The target is a YgjP-like metallopeptidase domain-containing protein from Lachnospiraceae.

Target sequence: MGTEYAYDADGTVLPLGDGTIRLNRIRTRDESHIRVYRKRDGRGDECLCVASGITGSPKAYRKAVTGWLREYARGKLTEKVSVFSAQMQVDVNRIAIKEQKTRWASCSAKGNLNFNWKLVLMPECIQDYVVVHELAHRKQMNHSKAFWREVEHVLPDYRERNAWLLEHERDFLNY

Starting binder sequence: MLEFEFPEFGVRVYRAPGFYVFEFEGRSFAVFVPASFRKDPEARREYLRRRAERLVRRYRRER

Predicted complex (target, then binder):
Amino acid sequence: MGTEYAYDADGTVLPLGDGTIRLNRIRTRDESHIRVYRKRDGRGDECLCVASGITGSPKAYRKAVTGWLREYARGKLTEKVSVFSAQMQVDVNRIAIKEQKTRWASCSAKGNLNFNWKLVLMPECIQDYVVVHELAHRKQMNHSKAFWREVEHVLPDYRERNAWLLEHERDFLNY
Amino acid sequence: MLEFEFPEFGVRVYRAPGFYVFEFEGRSFAVFVPASFRKDPEARREYLRRRAERLVRRYRRER
């Protein structure tokens, strides 16, 4: 049983795609609100700056940082859907960003895609796999041999990607 | 905090909550260890060494 990630801890690190991003708490003099923005430091490392006065609660930090991450996930996953849906020649109706604990993504018969924002914390190749997996449902609703052929056509190494996801997915539940 | 290094690859390894950070030539990479290696420090170090080698080979190829 894991402990929830401490979004209010200065200097703590998040995985983000193939790299990392460090939470850099910035004390402000007159801010009553927490502002979150991305910045590269002098070394070129990615920082997620969390600017607040000294009185923010742990819940307020979580809301501010995960709010930023959800918007980042929307942009990132929408781009991947655009690339892969064109390659696979399928249509998509809607994309929604969720925080469902029971699944990472879903695809309805109408082509409504839902993604858990925590996917963007995973390696890029895993994000690609989840997107392709859901898009394959536009051609095959069941996990038949035909479904997996659609996935394999796009990602010949999908078995390795799936194995990674099954092995590591619980590492992301407490974000 | 720095946990160890692989000087043969120029990689420094830091422990983070739930994963490791590889620092290589000014870049940081997240590395996850399979559950089978988490309770065996020698196997874990060897796994991380192989990951460092793959990282350096990939990075050099893509430059």
């Amino acid at each position: 049983m894991g402990t929830e990630y401490a979004y209010d801890a200065d200097g703590t690190v998040l995985p983000l795609g193939d790299g990392t991003i460090r939470l850099n708490r910035i004390r402000t003099r007159d801010e009553s609100h927490i502002r979150v923005y991305r910045k590269r430091d002098g070394r070129g490392d990615e920082c997620l700056c969390v600017a607040s006065g000294i009185t923010g609660s742990p819940k307020a930090y979580r809301k501010a940082v995960t709010g930023w991450l959800r918007e980042y996930a929307r942009g990132k996953l929408t781009e991947k859907v655009s690339v892969f849906s064109a390659q696979m020649q399928v249509d998509v109706n809607r994309i929604a960003i969720k925080e469902q604990k029971t699944r990472w993504a879903s695809c309805s018969a109408k082509g409504n895609l839902n993604f858990n924002w925590k996917l963007v914390l995973m390696p890029e190749c895993i994000q690609d796999y989840v997107v392709v997996h859901e898009l394959a449902h536009r051609k095959q609703m069941n996990h038949s041999k035909a479904f997996w052929r659609e996935v394999e056509h796009v990602l010949p190494d999908y078995r390795e990607r799936n194995a990674w996801l099954l092995e590591h997915e619980r590492d992301f539940l407490n974000y | 905090m720095l946990e160890f290094e692989f000087p043969e690859f120029g990689v420094r390894v830091y422990r983070a909550p739930g994963f490791y950070v590889f620092e290589f030539e000014g870049r940081s990479f997240a590395v996850f260890v399979p559950a089978s290696f988490r309770k065996d420090p020698e196997a874990r170090r060897e796994y991380l060494r192989r990951r460092a080698e793959r990282l350096v080979r990939r990075y050099r190829r893509e430059r």

All structures and binding effects described here were computed, and none was measured.

## Variant 1: position 29

Binder Phe29, on the fourth strand, was changed to Met. The phenylalanine had only grazed target Asp18, Gly19 and Thr20. Predicted affinity decreased, and the starting sequence remained the parent. The variant could not be placed reliably on the target. Such marginal contacts hardly explain the loss, though the ring may have helped support the binder's own sheet.

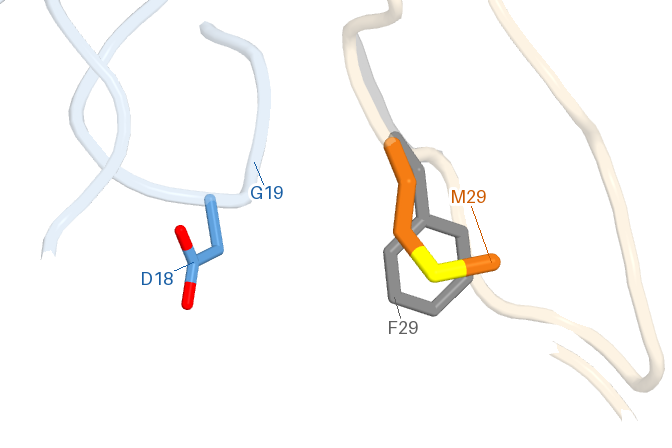
Phe29 to Met near target Asp18 and Gly19, with the old side chain in gray, the new one in orange and target residues in blue. In every panel, a dashed line is a polar contact in that particular model; the text counts only contacts that most of the models share.

## Variant 2: positions 19 and 29

This variant combined Phe19 to Leu with Phe29 to Tyr. Binder Phe19, on the third strand, had rested against target Val13, Leu14 and Pro15, while Phe29 lay at the fringe. Predicted affinity was far lower, and no dependable binding mode emerged. Leucine may have covered that nonpolar stretch less well than a flat ring, but the two substitutions could not be separated.

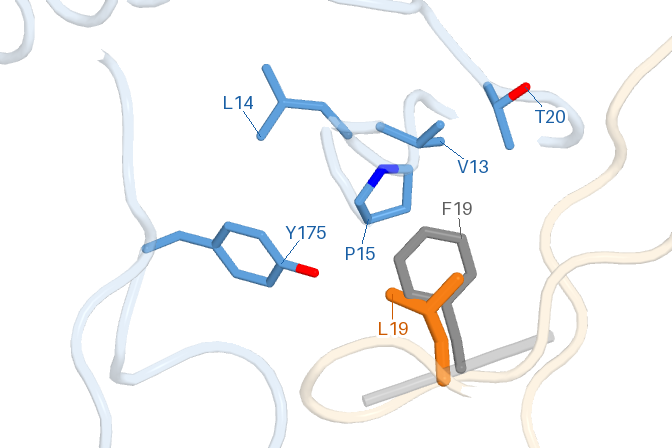
Phe19 to Leu beside target Val13, Leu14, Pro15, Thr20 and Tyr175.

## Variant 3: positions 29 and 58

Phe29, with its light touch on target residues 18 to 20, went to Leu, and Arg58, a helix residue with no persistent target contact, went to Gln. The pair was predicted to be deleterious, and the arrangement of the complex became uncertain. The result echoed that of Met29, suggesting that a nonaromatic side chain was a poor substitute there, although Gln58 may have contributed.

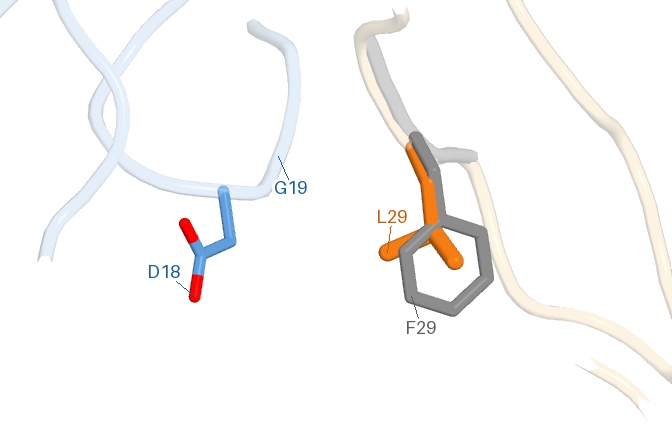
Phe29 to Leu near target Asp18 and Gly19.

## Variant 4: position 23

On the binder's third strand, Glu23 was changed to Arg. The glutamate had made no lasting contact with the target. Predicted affinity increased greatly, and this variant became the parent sequence.

Arg23 formed a salt bridge with target Asp45 and a hydrogen bond to the backbone of target Arg43, despite the nearby positive charge of that residue. Elsewhere, binder Ser28 gained a hydrogen bond to Asp45 and binder Pro17 settled against target Tyr5, while binder Phe32 lost contact with target His168. The likely explanation was the charge reversal, which put a long, complementary side chain within reach of the aspartate.

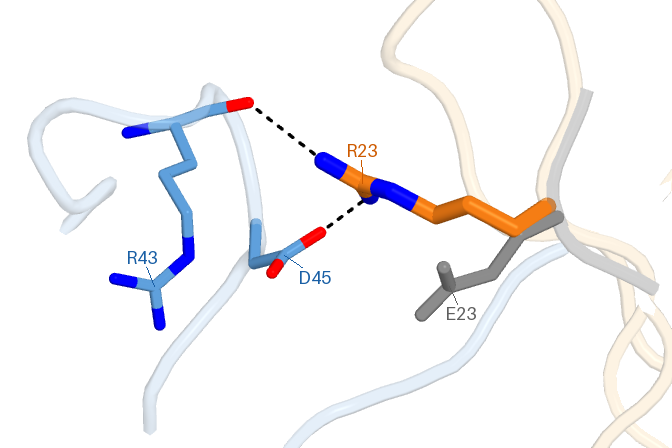
Glu23 to Arg with target Arg43 and Asp45.

## Variant 5: positions 16 and 23

Ala16 to Glu was paired with Arg23 to Leu. Ala16, on the binder's second strand, had brushed target Val13, and Arg23 had engaged Asp45 and the Arg43 backbone. Predicted affinity fell sharply, so the parent kept both residues.

Glu16 lay against Val13, but Leu23 made no consistent target contact. Binder Ser28 switched its hydrogen bond from Asp45 to Thr20, and binder Pro34 came away from target Glu167. Losing the salt bridge was a plausible cause, though a carboxylate beside a valine may also have been costly.

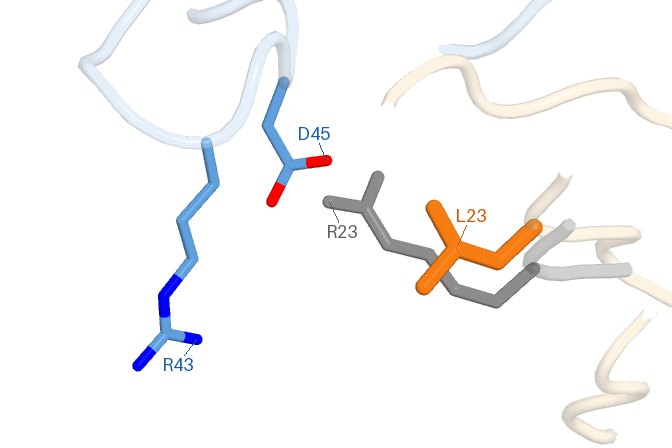
Arg23 to Leu with target Arg43 and Asp45.

## Variant 6: position 19

Binder Phe19, which in the parent covered target Val13, Leu14, Pro15 and Thr20, was changed to Asp. The substitution was predicted to be strongly deleterious, and the binder had no well-defined position on the target. Aspartate offers little nonpolar surface and is costly to strip of water, so it probably could not replace a ring on this largely hydrophobic patch.

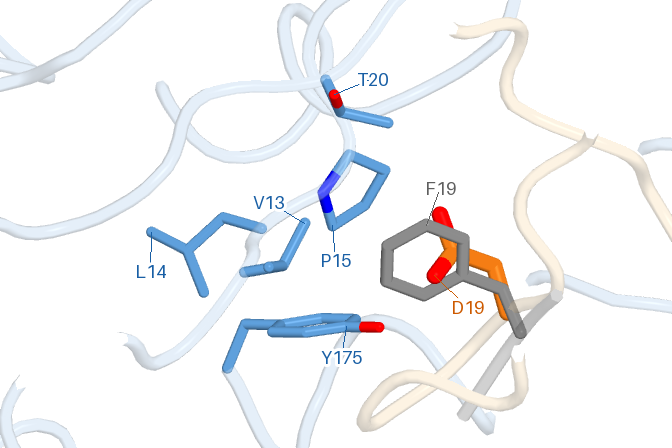
Phe19 to Asp, overlaid on the parent's pose, with target Val13, Leu14, Pro15 and Thr20.

## Variant 7: position 33

Val33, a binder loop residue in glancing contact with target His168, was changed to Thr. Predicted affinity was lower, and valine was retained.

The binder shifted on the target. Thr33 leaned on His168 and made backbone hydrogen bonds with Trp164 and His168, while binder Pro17 gained contacts with Asp171 and Tyr175, and Phe19 with Tyr175. However, binder Val21 left Thr20, and Arg23 lost both its salt bridge and its hydrogen bond. The new contacts apparently did not repay what the movement cost along the third strand.

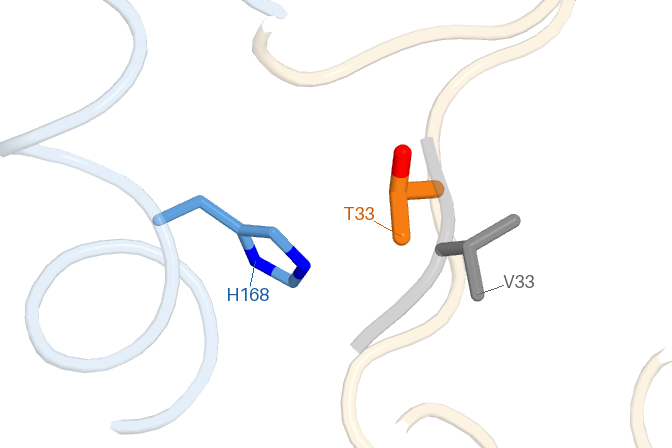
Val33 to Thr beside target His168.

## Variant 8: position 32

In the same loop, Phe32 was changed to Met. Its ring had sat among target Pro15, Pro123, Trp164 and Phe172. Predicted affinity decreased steeply, and no trustworthy complex was obtained. Methionine is hydrophobic too, so the site seemed to need more than that, probably a broad, rigid face to set against the proline and aromatic rings.

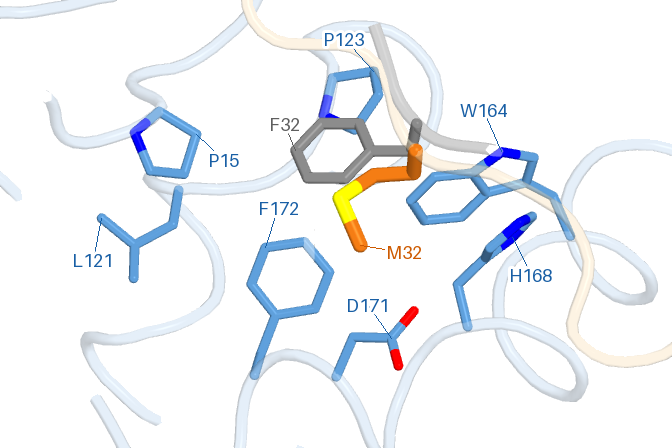
Phe32 to Met among target Pro15, Pro123, Trp164, His168 and Phe172.

## Variant 9: positions 21 and 35

Val21 to Ala and Ala35 to Ser were made together. Val21, on the third strand, had rested on target Thr20, and the backbone of loop residue Ala35 had hydrogen-bonded to target Glu167. The combination was predicted to be beneficial and became the new parent sequence.

Ser35 kept the backbone bond and added a side-chain hydrogen bond to Glu167. Ala21 only skimmed Thr20, but binder Ser28 now lay against that threonine and hydrogen-bonded to it, giving up its bond to Asp45. Arg23 lost its bond to the Arg43 backbone but kept the salt bridge. Either the added hydroxyl or the rearrangement around Thr20 could have produced the gain, since neither substitution was tried alone.

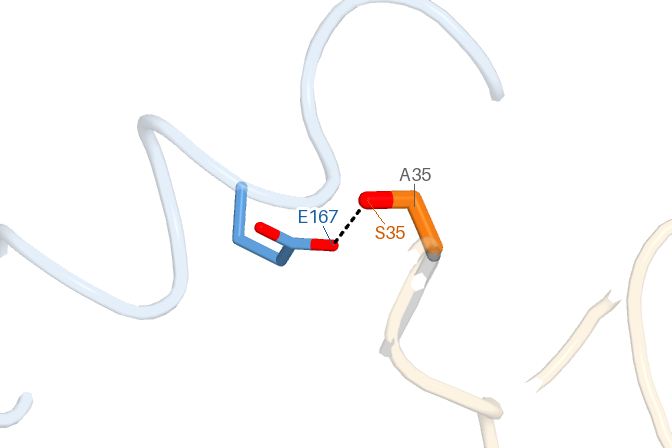
Ala35 to Ser beside target Glu167.

## Variant 10: position 61

Arg61, near the binder's C terminus in the helix, had no regular contact with the target and was changed to Ala. This was predicted to be neutral, and the parent sequence stood. The alanine also stayed clear of the target, suggesting that this positive charge contributed little.

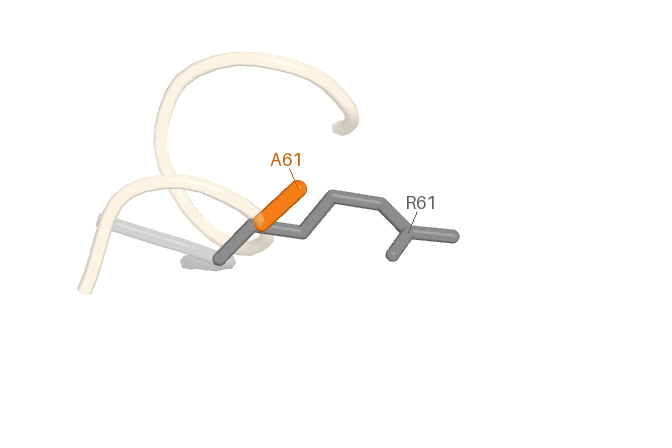
Arg61 to Ala, with no target residue close enough to be drawn.

## Variant 11: position 62

The neighboring Glu62, also away from the interface, was changed to Ala. Predicted affinity was essentially unchanged, and the substitution was not carried forward. Ala62 found no partner on the target, so removing a negative charge here seemed to matter as little as removing the positive one next door.

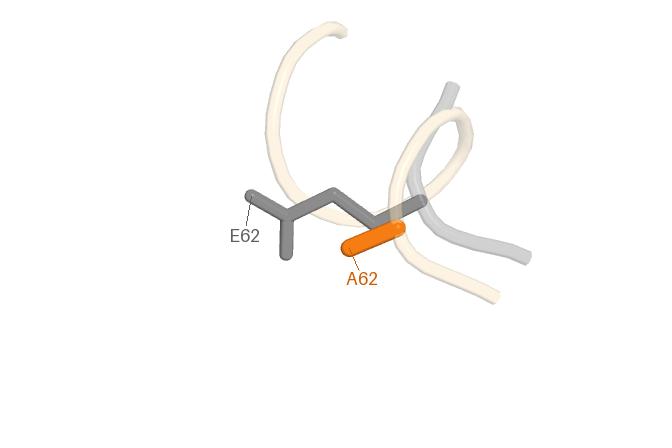
Glu62 to Ala, with no target residue near enough to appear.

## Variant 12: position 30

Ala30, on the binder's fourth strand, was changed to Ile. The alanine had nestled against target Pro15 and shared a main-chain hydrogen bond with target Asp18. Predicted affinity was much lower, and the docking became unreliable. Where two backbones approach this closely, a bulky, branched side chain probably could not fit without pushing them apart.

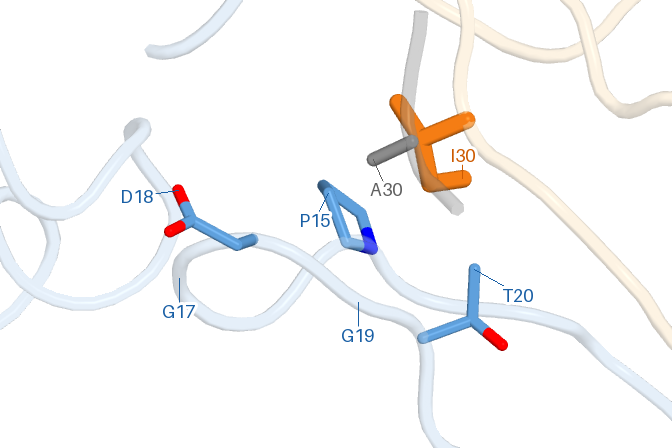
Ala30 to Ile beside target Pro15, Gly17, Asp18, Gly19 and Thr20.

## Variant 13: position 60

Arg60, a helix residue that had not engaged the target, was changed to Leu. Predicted affinity stayed about the same, and the parent was kept. Leu60 made no lasting contact either, so its nonpolar surface presumably had nothing on the target to cover.

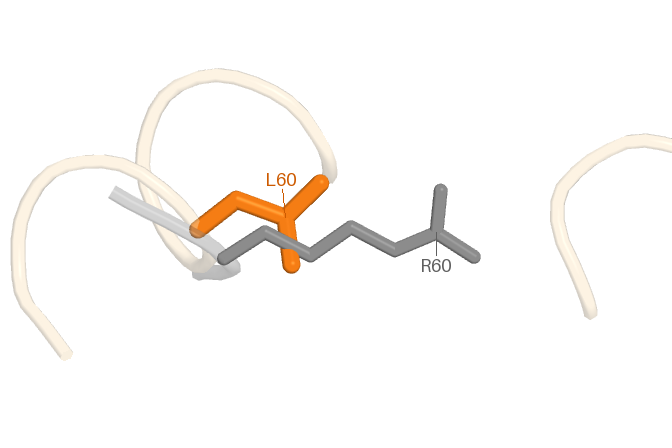
Arg60 to Leu, with no target residue within drawing range.

## Variant 14: positions 19 and 32

This variant carried Phe19 to His and Phe32 to Tyr. Binder Phe19 had covered target residues 13 to 15 and Thr20, and Phe32 had contacted Pro15, Pro123, Trp164 and Phe172. Together the substitutions were predicted to be highly deleterious, leaving the binding mode unresolved. Both kept an aromatic ring but added polar atoms, which may have been poorly accommodated at one or both sites.

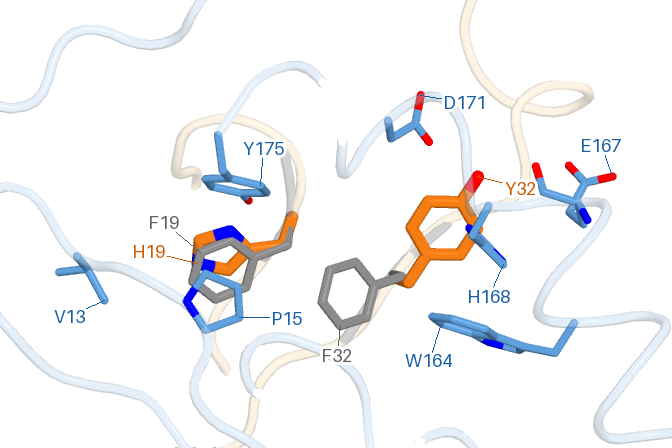
Phe19 to His and Phe32 to Tyr, overlaid on the parent's pose, with target Val13, Pro15, Trp164, Glu167 and His168.

## Variant 15: positions 19 and 32 again

Here Phe19 went to Tyr and Phe32 to Leu, altering the same two rings on either side of target Pro15. Predicted affinity dropped a long way, and the binder could not be positioned with any certainty. The hydroxyl at 19, the loss of the flat ring at 32, or both may have spoiled the fit.

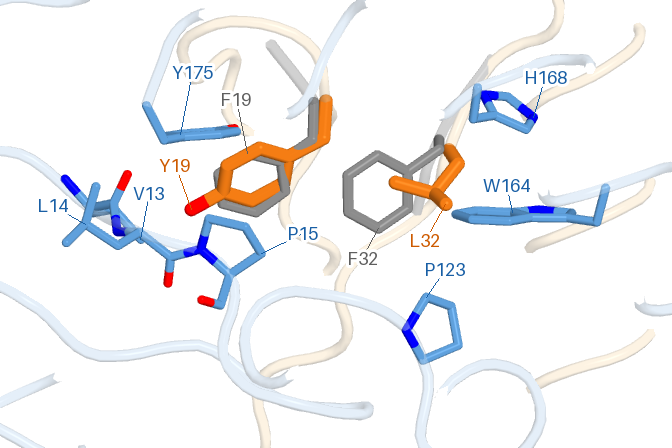
Phe19 to Tyr and Phe32 to Leu, overlaid on the parent's pose, with target Val13, Leu14, Pro15, Pro123 and Trp164.

## Variant 16: positions 28 and 30

On the fourth strand, Ser28 to Arg was combined with Ala30 to Gly. Ser28 had touched and hydrogen-bonded to target Thr20, and Ala30 had met Pro15 and the Asp18 backbone. There was a large decrease in predicted affinity, with no credible arrangement of the two chains. Arginine may have been too big for the serine's place, while glycine would have removed the methyl group against Pro15 and loosened the strand. Their shares of the loss remained unknown.

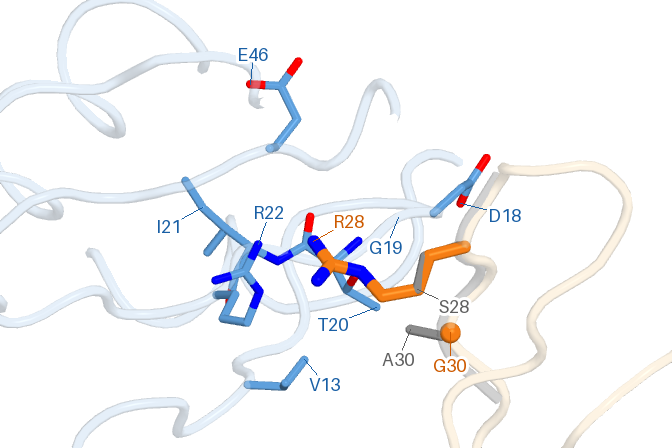
Ser28 to Arg and Ala30 to Gly, overlaid on the parent's pose, with target Asp18, Gly19, Thr20 and Arg22.

## Variant 17: positions 17 and 32

Pro17 to Phe accompanied Phe32 to Val. Binder Pro17, in a loop, had lain against target Tyr5 and Thr12 and made a backbone hydrogen bond to Tyr175, and Phe32 had occupied the site beside Trp164 and Phe172. Predicted affinity was markedly lower, and the interface was no longer well defined. Valine was probably too small to stand in for the ring, though replacing the proline could also have reshaped its loop.

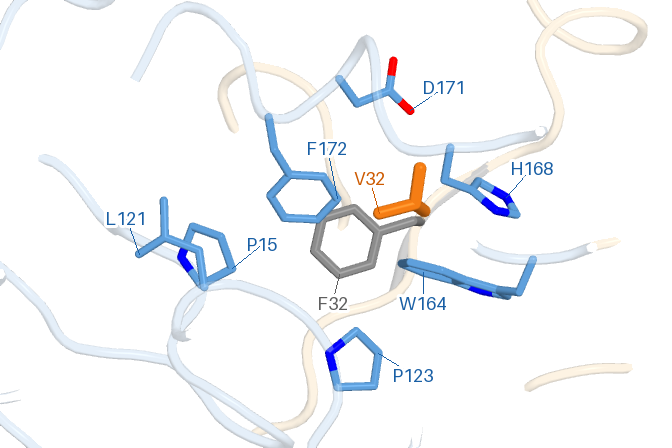
Phe32 to Val among target Pro15, Pro123, Trp164, His168 and Phe172.

## Variant 18: positions 22, 51 and 59

Phe22 to Val, on the third strand, was combined with Arg51 to Gln and Tyr59 to Val in the helix. None of the old residues had been in sustained contact with the target. Predicted affinity increased, and all three substitutions were kept.

The new side chains also stayed off the target, and the only contact gained was between binder Phe32 and target His168. A change in the binder's internal packing may have been responsible, but the contacts did not explain the gain or single out a substitution.

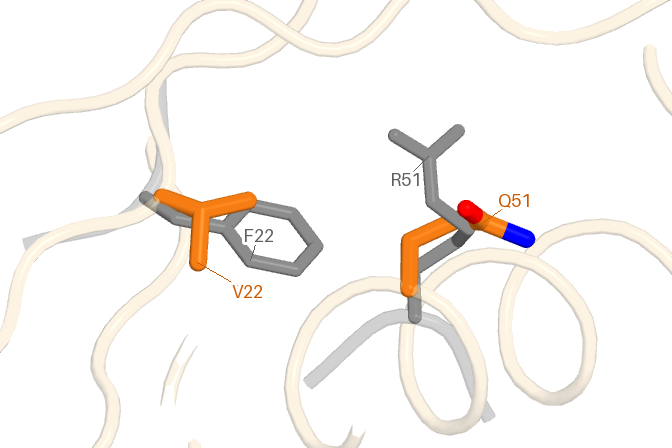
Phe22 to Val and Arg51 to Gln, with no target residue close enough to be shown.

## The final design and what the target favors

Variant 18 was the best design overall, with a confidently modelled interface and a predicted affinity far higher than at the start. It carried Val21 to Ala, Phe22 to Val, Glu23 to Arg, Ala35 to Ser, Arg51 to Gln and Tyr59 to Val.

Final binder sequence: MLEFEFPEFGVRVYRAPGFYAVRFEGRSFAVFVPSSFRKDPEARREYLRRQAERLVRRVRRER

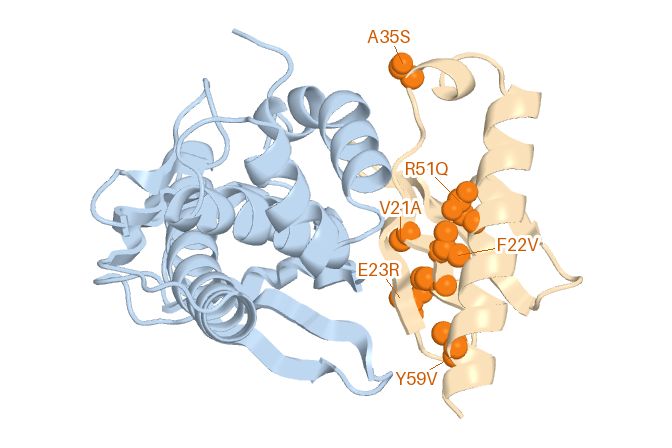
The final complex, with the target in pale blue, the binder in pale orange and side chains that differ from the start as orange spheres.

The predictions favored a nonpolar center around target Pro15. Binder Phe19 covered target Val13 to Pro15 and Thr20, and Phe32 sat among Pro15, Pro123, Trp164, His168 and Phe172. Every variant that replaced either ring had much lower predicted affinity, although only Asp19 and Met32 were tried alone. Position 30 favored a small alanine, fitting against Pro15 while its backbone bonded to Asp18.

Around this center, the predictions favored partners for the target's acidic residues: Arg23 for Asp45, the clearest gain from a single substitution, and Ser35 for Glu167, which came together with Ala21. Binder Ser28 at Thr20, Pro17 at Tyr5, Thr12 and Tyr175, Pro34 at Glu167 and His168, and the salt bridge from Arg38 to Asp171 completed the interface, though none was varied on its own.

The predictions argued against charge at 19, a flexible or smaller side chain at 32, bulk at 30, and threonine at 33, whose new contacts came at the expense of the Asp45 salt bridge. They also favored keeping Phe29 despite its slight contact, while positions 60 to 62 were indifferent to the substitutions tried.